User: The target is an HMA domain-containing protein from Bacillota.

Target sequence: MADLVATSLKVYGMRDAAAAQRAYDALRQIDGVQQISMNVTLRRINVTHTPRRGITQELVAALRSLGFYAQQKG

Starting antibody Fv, numbered sequentially along each chain: VH: QVQLRESGPGLVKPSQTLSLTCTVSGDSITKEYEDWNWIRQRPGRGLEWIGYISYDGLTLYNPSLRSRIAISLETAKNQLSLRLSSVSAADTAIYYCARSDVIEDSGPIYLTSGFWGQGTLVTVSS VL: DIQMTQSPSSLSASVGDRVTITCRASHNLFNNLNWYQQKPGKAPKLLIYAASKLQSGVPSRFSGSGSRTDFTLTISSLQPEDFAAYYCQQTMFGVHTFGQGTRLEIK

The predicted pose of the binder on its target:
């Protein structure tokens, strides 16, 4: 069993609960995602996931396709 | 050590604007990763979140009240404020301010409200 | 919209009883749920965060369990000072949502 890792994302454009829900829904669809935490004030989304290669780029791409500015912290 | 105290008029007439101030001591309202909330409780009812403002001025409001709410920071006085327009008897409540904190360990982030003011009663009556 | 429904709305129990209060969310919260206690005339006090993590200074008779959409607050042996209202809260999606509350009365 692979250990879970966390990816922290900086996300701009989440301005209300509906926007936050759209981001959540998109990210939860990605294979390997186990848990999603977000804080609109901090403009942060933390995703706990399997260490699958390319998953971080999938997370960022999913958010950008919704029209958010998204980048991995770090 | 952090303390919050609500203050305001206590009595407001219908159709007017309710204005409240929360004074913060032992902490800075511009400190990163802290949200400043207003919550109210109508007589015999549960807690109702009104909205928050972040250290850098981002606001989010309860959708059911959004058209009537304005929350702002007064950084020189280390205060936050609430304005609620066009009030009616339904806005009679105890109003609380509260600080939310981010708890982040090696994975998920958590949001809690561990620091609350005493609350202040606002009565809307003619 | 995120809905948080507590059960029961009110109950009476005796000192020493085991009391269980539930909170059901309309959306998967994973473990992102807080519990608060509010005694009459006082501001709410945080009891539990992250569904099951006990806040410092909270008596060990309080515990939280559950995940995703169904959560439970348990008081293992009710004390007279536990007369209060109890609220669950989510903050997962940016807005903060409280359950409607559970009023616990001691016989």
């Amino acid at each position: 069993m692979a250990d879970l890792v966390a990816t922290s994302l900086k996300v701009y454009g989440m301005r209300d609960a509906a926007a936050a829900q759209r981001a959540y829904d998109a990210l939860r669809q990605i294979d390997g995602v186990q848990q999603i935490s977000m804080n609109v004030t901090l403009r942060r989304i933390n995703v706990t996931h399997t260490p699958r290669r390319g998953i971080t780029q999938e997370l960022v791409a999913a958010l950008r396709s919704l029209g958010f500015y998204a980048q991995q912290k770090g | 050590q952090v303390q919050l105290r609500e203050s305001g008029p206590g009595l407001v007439k219908p159709s007017q604007t309710l204005s409240l101030t929360c004074t913060v001591s032992g902490d800075s309202i511009t400190k990163e990763y802290e949200d400043w909330n207003w919550i109210r409780q109508r007589p015999g009812r549960g807690l109702e979140w009104i909205g928050y403002i972040s250290y850098d001025g981002l606001t989010l409001y309860n959708p059911s009240l959004r058209s009537r709410i304005a929350i702002s920071l007064e950084t020189a006085k280390n205060q936050l404020s609430l304005r609620l327009s066009s009030v009616s008897a339904a806005d009679t409540a105890i109003y609380y301010c509260a600080r939310s904190d981010v708890i982040e360990d090696s994975g998920p982030i958590y949001l809690t409200s561990g620091f609350w003011g005493q609350g202040t009663l606002v009565t809307v009556s003619s | 919209d995120i809905q948080m429904t507590q059960s029961p709305s009110s109950l009476s129990a005796s000192v020493g009883d085991r009391v269980t209060i539930t909170c059901r969310a309309s959306h998967n919260l994973f473990n992102n749920l807080n519990w608060y206690q509010q005694k009459p005339g006082k501001a709410p006090k945080l009891l539990i965060y992250a569904a099951s993590k006990l806040q410092s200074g909270v008596p060990s008779r309080f515990s939280g369990s559950g995940s995703r959409t169904d959560f439970t607050l348990t008081i293992s042996s009710l004390q007279p000072e536990d007369f209060a209202a109890y609220y669950c809260q989510q903050t997962m999606f940016g807005v903060h949502t409280f359950g409607q509350g559970t009023r616990l009365e001691i016989k």

Expert: All structures and binding effects discussed here are computed, and none has been measured.

User: What does VL Phe30Ala do?

Expert: It is predicted to impair binding severely. In the parent, this CDR-L1 ring lies against the target's helical Tyr24 and strand residues Gln34, Gln35 and Ile36. Alanine leaves only a methyl group, and the variant cannot be placed confidently on the target. The ring probably fills a space between helix and strand.

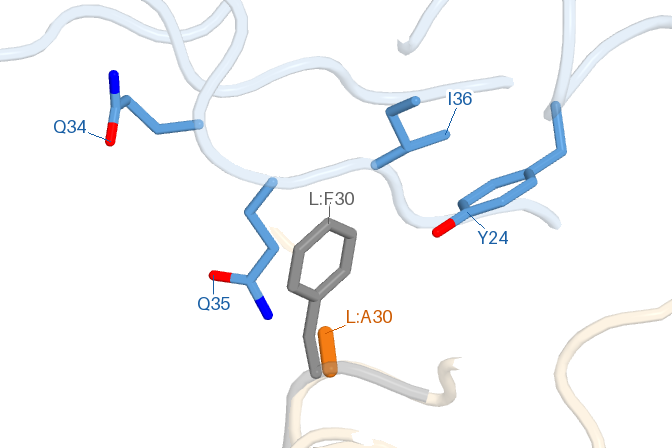
VL Phe30Ala, overlaid on the parent's pose, is shown with target Tyr24, Gln34, Gln35 and Ile36, with the old side chain gray, the new one orange and the target blue. Each close-up shows one of several predicted models, with close polar atoms joined by dashes; the text counts only contacts that most of the models share.

User: How about VH Ser106Glu?

Expert: This variant ranks lower than the parent. The CDR-H3 serine only grazes target Ala6, and with glutamate no reliable binding geometry emerges. So faint a contact does not explain the loss, though the loop may accommodate a longer, charged side chain poorly.

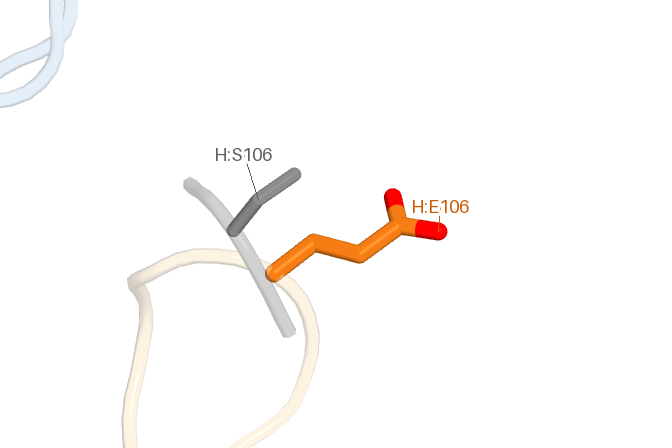
VH Ser106Glu is shown with no target residue near enough to draw.

User: And VL Phe30Val?

Expert: Predicted affinity falls sharply, and the arrangement of the complex becomes uncertain. Valine is hydrophobic, but it is short and branches close to the backbone. It probably cannot span target Tyr24 and the Gln34 to Ile36 strand as the flat ring does.

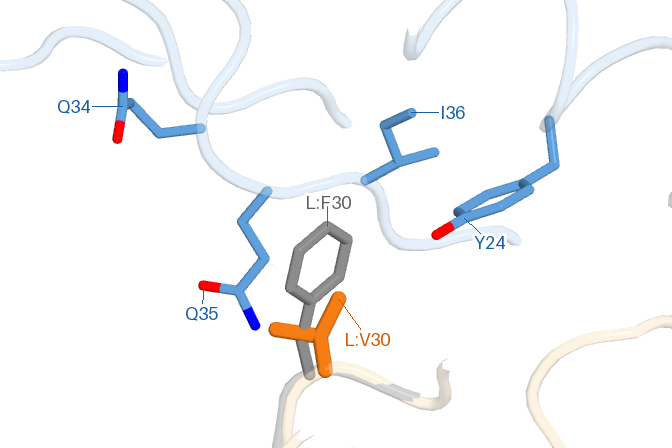
VL Phe30Val is superimposed on the parent's pose beside target Tyr24, Gln34, Gln35 and Ile36.

User: What happens with VH Ile109Glu?

Expert: The edit is predicted to be neutral and is not kept. The parent's CDR-H3 isoleucine rests against target Asn39 and Asn46, whereas glutamate forms salt bridges with target Arg44 and Lys73. The antibody also binds in a different orientation, so these charge pairs belong to an alternative arrangement and cannot be counted as additions to the existing interface.

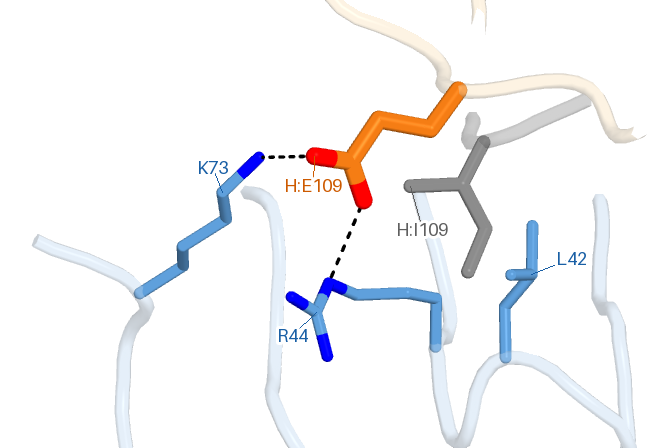
VH Ile109Glu is shown with target Leu42, Arg44 and Lys73, with the parent overlaid on the new pose.

User: What is the effect of VL Phe30Arg?

Expert: It is predicted to be strongly deleterious. The ring's contacts with target Tyr24 and the neighboring strand give way to a complex that cannot be modelled with confidence. Arginine has ample reach, but it is flexible and charged, which suggests that size alone cannot replace the aromatic surface.

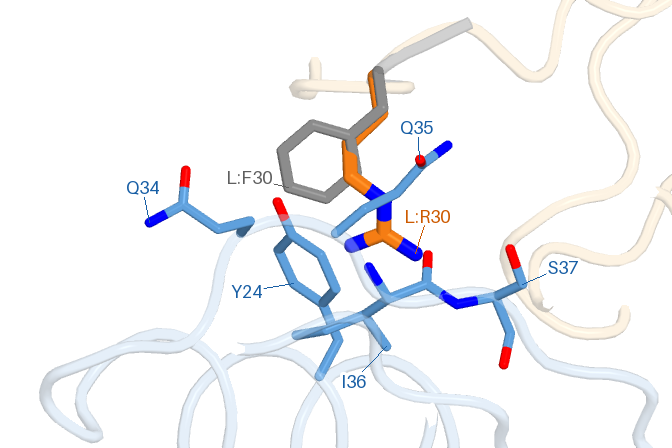
VL Phe30Arg, placed on the parent's pose, appears with target Tyr24, Gln34, Gln35, Ile36 and Ser37.

User: How does VH Glu104Thr fare?

Expert: Predicted affinity falls. In the parent, this CDR-H3 glutamate makes a salt bridge with target Arg44 and a hydrogen bond with target Asn46, both on a strand. Threonine is shorter and uncharged, and the variant has no dependable placement. The reach and charge of glutamate both seem likely to matter.

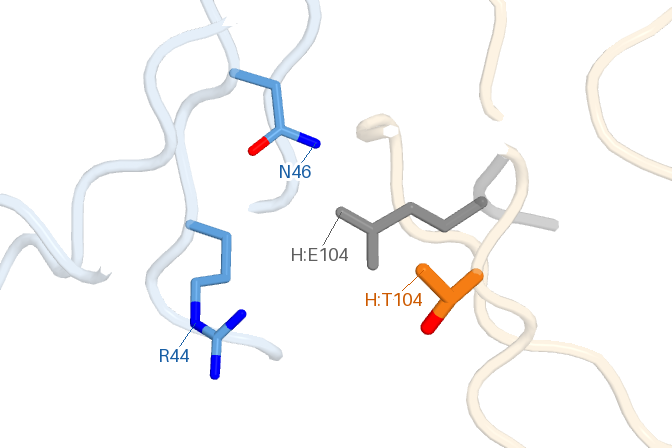
VH Glu104Thr is shown beside target Arg44 and Asn46.

User: What about VL Met92Trp?

Expert: The variant ranks far lower. The CDR-L3 methionine nestles against target Tyr24 and Ile36, the same residues that VL Phe30 helps cover. With tryptophan, the prediction settles on no convincing complex. A flexible methionine can adapt to a narrow space, where a rigid double ring may be too bulky.

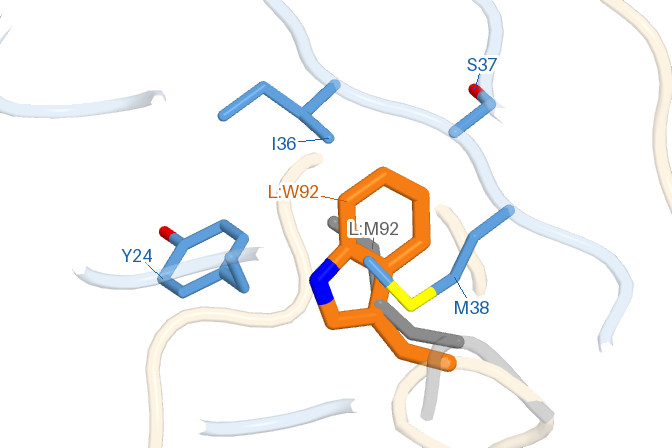
VL Met92Trp is overlaid on the parent's pose among target Tyr24, Ile36, Ser37 and Met38.

User: What does VH Asp35Ser do?

Expert: It is predicted to improve binding, and this variant becomes the parent. The CDR-H1 aspartate touches target Thr41 and hydrogen-bonds to it, while serine makes no consistent target contact. Elsewhere, VL His27 gains a hydrogen bond to target Gln21. The local contacts do not explain the improvement. One possibility is that shielding aspartate's charge from water costs more than its hydrogen bond repays.

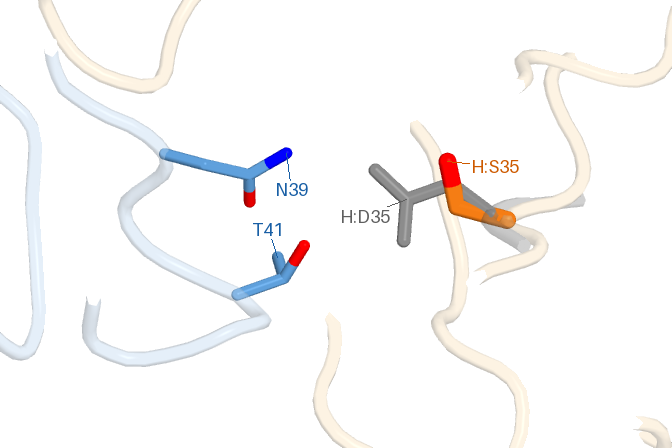
VH Asp35Ser is shown with target Asn39 and Thr41.

User: And VL Phe30Asn?

Expert: This edit is predicted to be deleterious relative to the new parent, whose ring contacts target Tyr24, Gln35 and Ile36. Asparagine still touches target Tyr24 and hydrogen-bonds to it and to the target's Ile36 backbone. VL Ile2 gains contact with target Ala17, and VL Phe93 with target Ala17 and Ala20.

However, the hydrogen bonds from VL His27 to target Gln21 and from the VL Asn28 backbone to target Tyr24 disappear, as does the contact between VH Tyr55 and target Leu42. The new polar bonds apparently do not compensate for removing the ring.

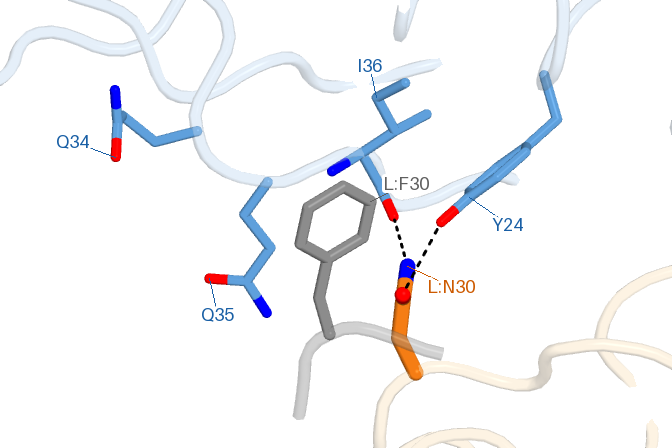
VL Phe30Asn appears with target Tyr24, Gln34, Gln35 and Ile36.

User: What comes of VL Asn28Ala?

Expert: Predicted affinity is essentially unchanged, so the parent stays. This CDR-L1 asparagine bonds to target Tyr24 through its backbone, while alanine has no lasting contact and the antibody shifts on the target.

VH Ile109 picks up target Leu42, VL Phe30 reaches target Met38, and VL His27 trades its bond to target Gln21 for contact with target Ala17. VH Tyr55 and VH Leu58 lose touch with target Leu42 and Thr41, respectively. These changes may roughly cancel.

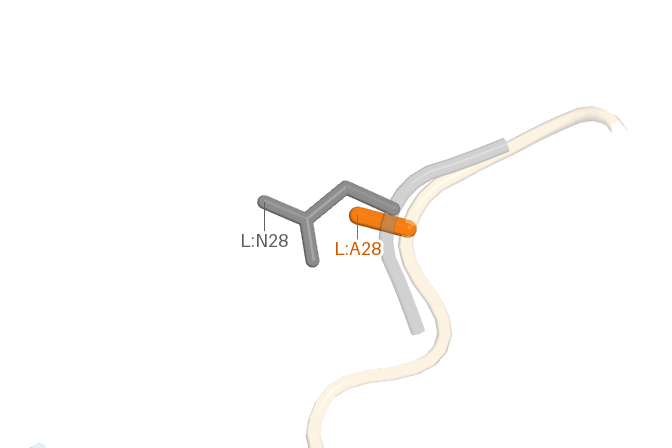
VL Asn28Ala is shown with the parent superimposed on the new pose and no target residue close enough to draw.

User: How about VL Asn32Tyr?

Expert: A large drop in affinity is predicted. The CDR-L1 asparagine hydrogen-bonds to the target's Ile36 backbone and sits against target Ser37. The tyrosine variant yields no trustworthy model of the complex. A position so close to the strand's backbone probably has room for a small amide but too little for a ring.

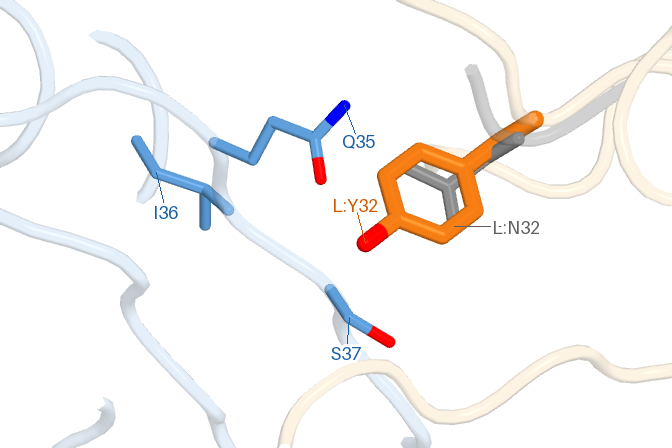
VL Asn32Tyr is shown next to target Gln35, Ile36 and Ser37.

User: What does VL Phe30Tyr do?

Expert: It ranks higher and is carried forward with VH Asp35Ser. Tyrosine retains the ring's contacts with target Tyr24, Gln35 and Ile36 and also reaches target Gln34. VH Ile109 gains contact with target Asn39, while VH Tyr55 loses target Leu42 and VH Leu58 loses target Thr41.

Together with the alanine, valine, arginine and asparagine variants, this suggests that the site favors an aromatic ring. The added hydroxyl may suit the polar glutamines, although no hydrogen bond from it is evident.

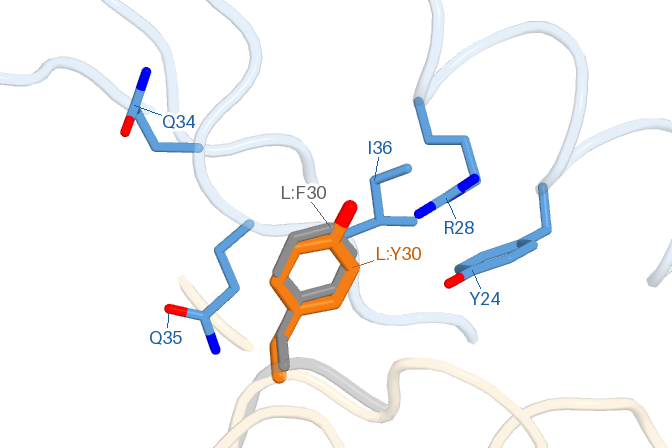
VL Phe30Tyr is shown with target Tyr24, Arg28, Gln34, Gln35 and Ile36.

User: And VL Val95Thr?

Expert: The edit is predicted to be beneficial and joins the parent. The CDR-L3 valine rests on target Ala17, in a helix, whereas threonine only brushes it. VL Asn32 also loses its hydrogen bond to the target's Ile36 backbone. These contacts do not account for the gain. Threonine has nearly the shape of valine with a hydroxyl replacing a methyl, which might suit a position partly exposed to water.

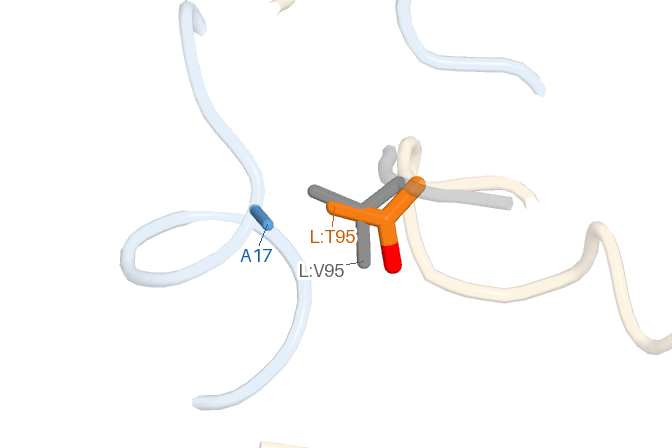
VL Val95Thr is shown beside target Ala17.

User: What happens with VH Tyr55Trp?

Expert: It is predicted to impair binding. The CDR-H2 tyrosine has only marginal contact with target Leu42, and the larger tryptophan makes no persistent contact at all. VL Asn32 regains its bond to the target's Ile36 backbone, yet the variant ranks lower. The extra ring surface seems to find no partner, though the contacts leave the cause of the loss unclear.

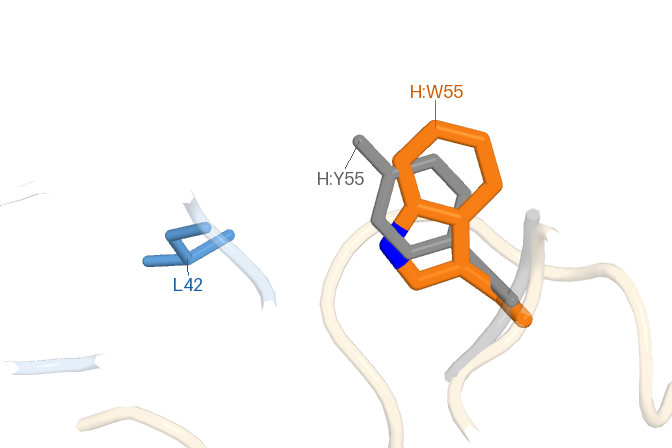
VH Tyr55Trp is shown with target Leu42.

User: What about VH Gly107Asn?

Expert: Predicted affinity falls, and the parent is retained. The CDR-H3 glycine hydrogen-bonds to target Asn46 through its backbone. Asparagine also bonds to target Asn46 and lies against it and target Ala6, and the VL Asn32 bond to the target's Ile36 backbone returns. But VH Glu104 loses its own hydrogen bond to target Asn46. The new side chain may compete with that glutamate, or the loop may need glycine's backbone flexibility.

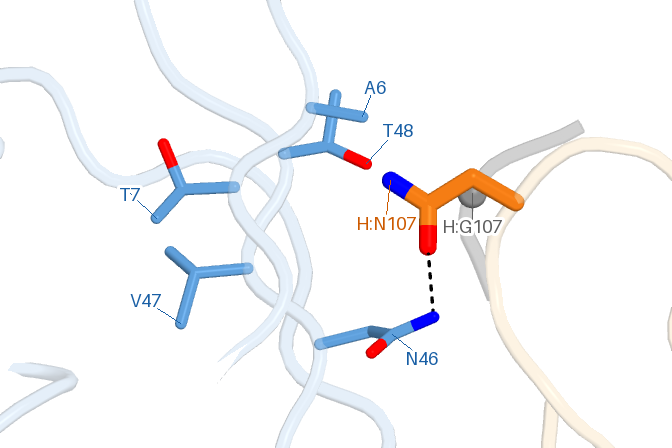
VH Gly107Asn appears with target Ala6, Thr7, Asn46, Val47 and Thr48.

User: Which design is best overall?

Expert: The design carrying VH Asp35Ser, VL Phe30Tyr and VL Val95Thr. It ranks far higher than the starting antibody, and its predicted interface is moderately confident.

Its sequence is: VH: QVQLRESGPGLVKPSQTLSLTCTVSGDSITKEYESWNWIRQRPGRGLEWIGYISYDGLTLYNPSLRSRIAISLETAKNQLSLRLSSVSAADTAIYYCARSDVIEDSGPIYLTSGFWGQGTLVTVSS VL: DIQMTQSPSSLSASVGDRVTITCRASHNLYNNLNWYQQKPGKAPKLLIYAASKLQSGVPSRFSGSGSRTDFTLTISSLQPEDFAAYYCQQTMFGTHTFGQGTRLEIK

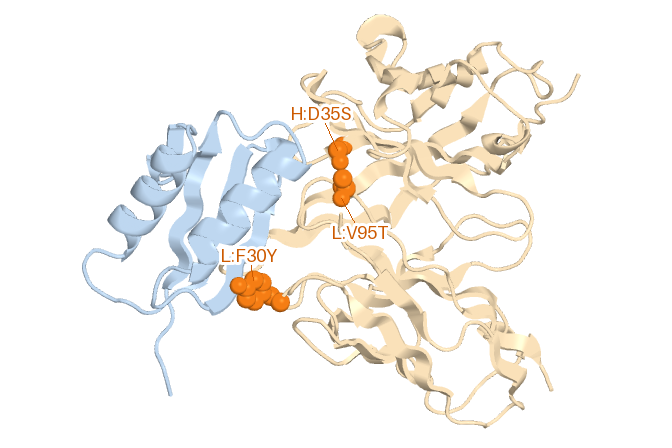
The whole final complex is shown with the target pale blue, the binder pale orange and the side chains that differ from the start as orange spheres.

User: What does this target want from a binder?

Expert: Around target Tyr24 and the Gln34 to Ile36 strand, the predictions favor an aromatic ring at VL position 30, with tyrosine the best of those tried. In the final model, that ring lies along the strand, while VL Met92 and VL Phe93 cover target Tyr24 and VL Asn31 bonds to target Gln35. Flexible methionine at VL 92 and compact asparagine at VL 32 are both strongly preferred to the bulky rings tried there.

At target Arg44 and Asn46, they favor an acidic VH Glu104 supported by VH Gly107, with VH Ile109 lying alongside. The final model also pairs VH Asp56 with target Arg43, bonds VH Tyr52 to target Thr41, and covers target Val40 with VH Leu58 and Leu60 and target Leu42 with VH Tyr33 and Val102, although no variant tests these positions.

Small, uncharged polar side chains are preferred at VH 35 and VL 95, even with less direct contact. The predictions argue against removing the ring at VL 30 or replacing VH Glu104 with threonine, and against tryptophan at VH 55, glutamate at VH 106 or asparagine at VH 107. New hydrogen bonds and salt bridges do not reliably raise predicted affinity when existing contacts are given up to make them.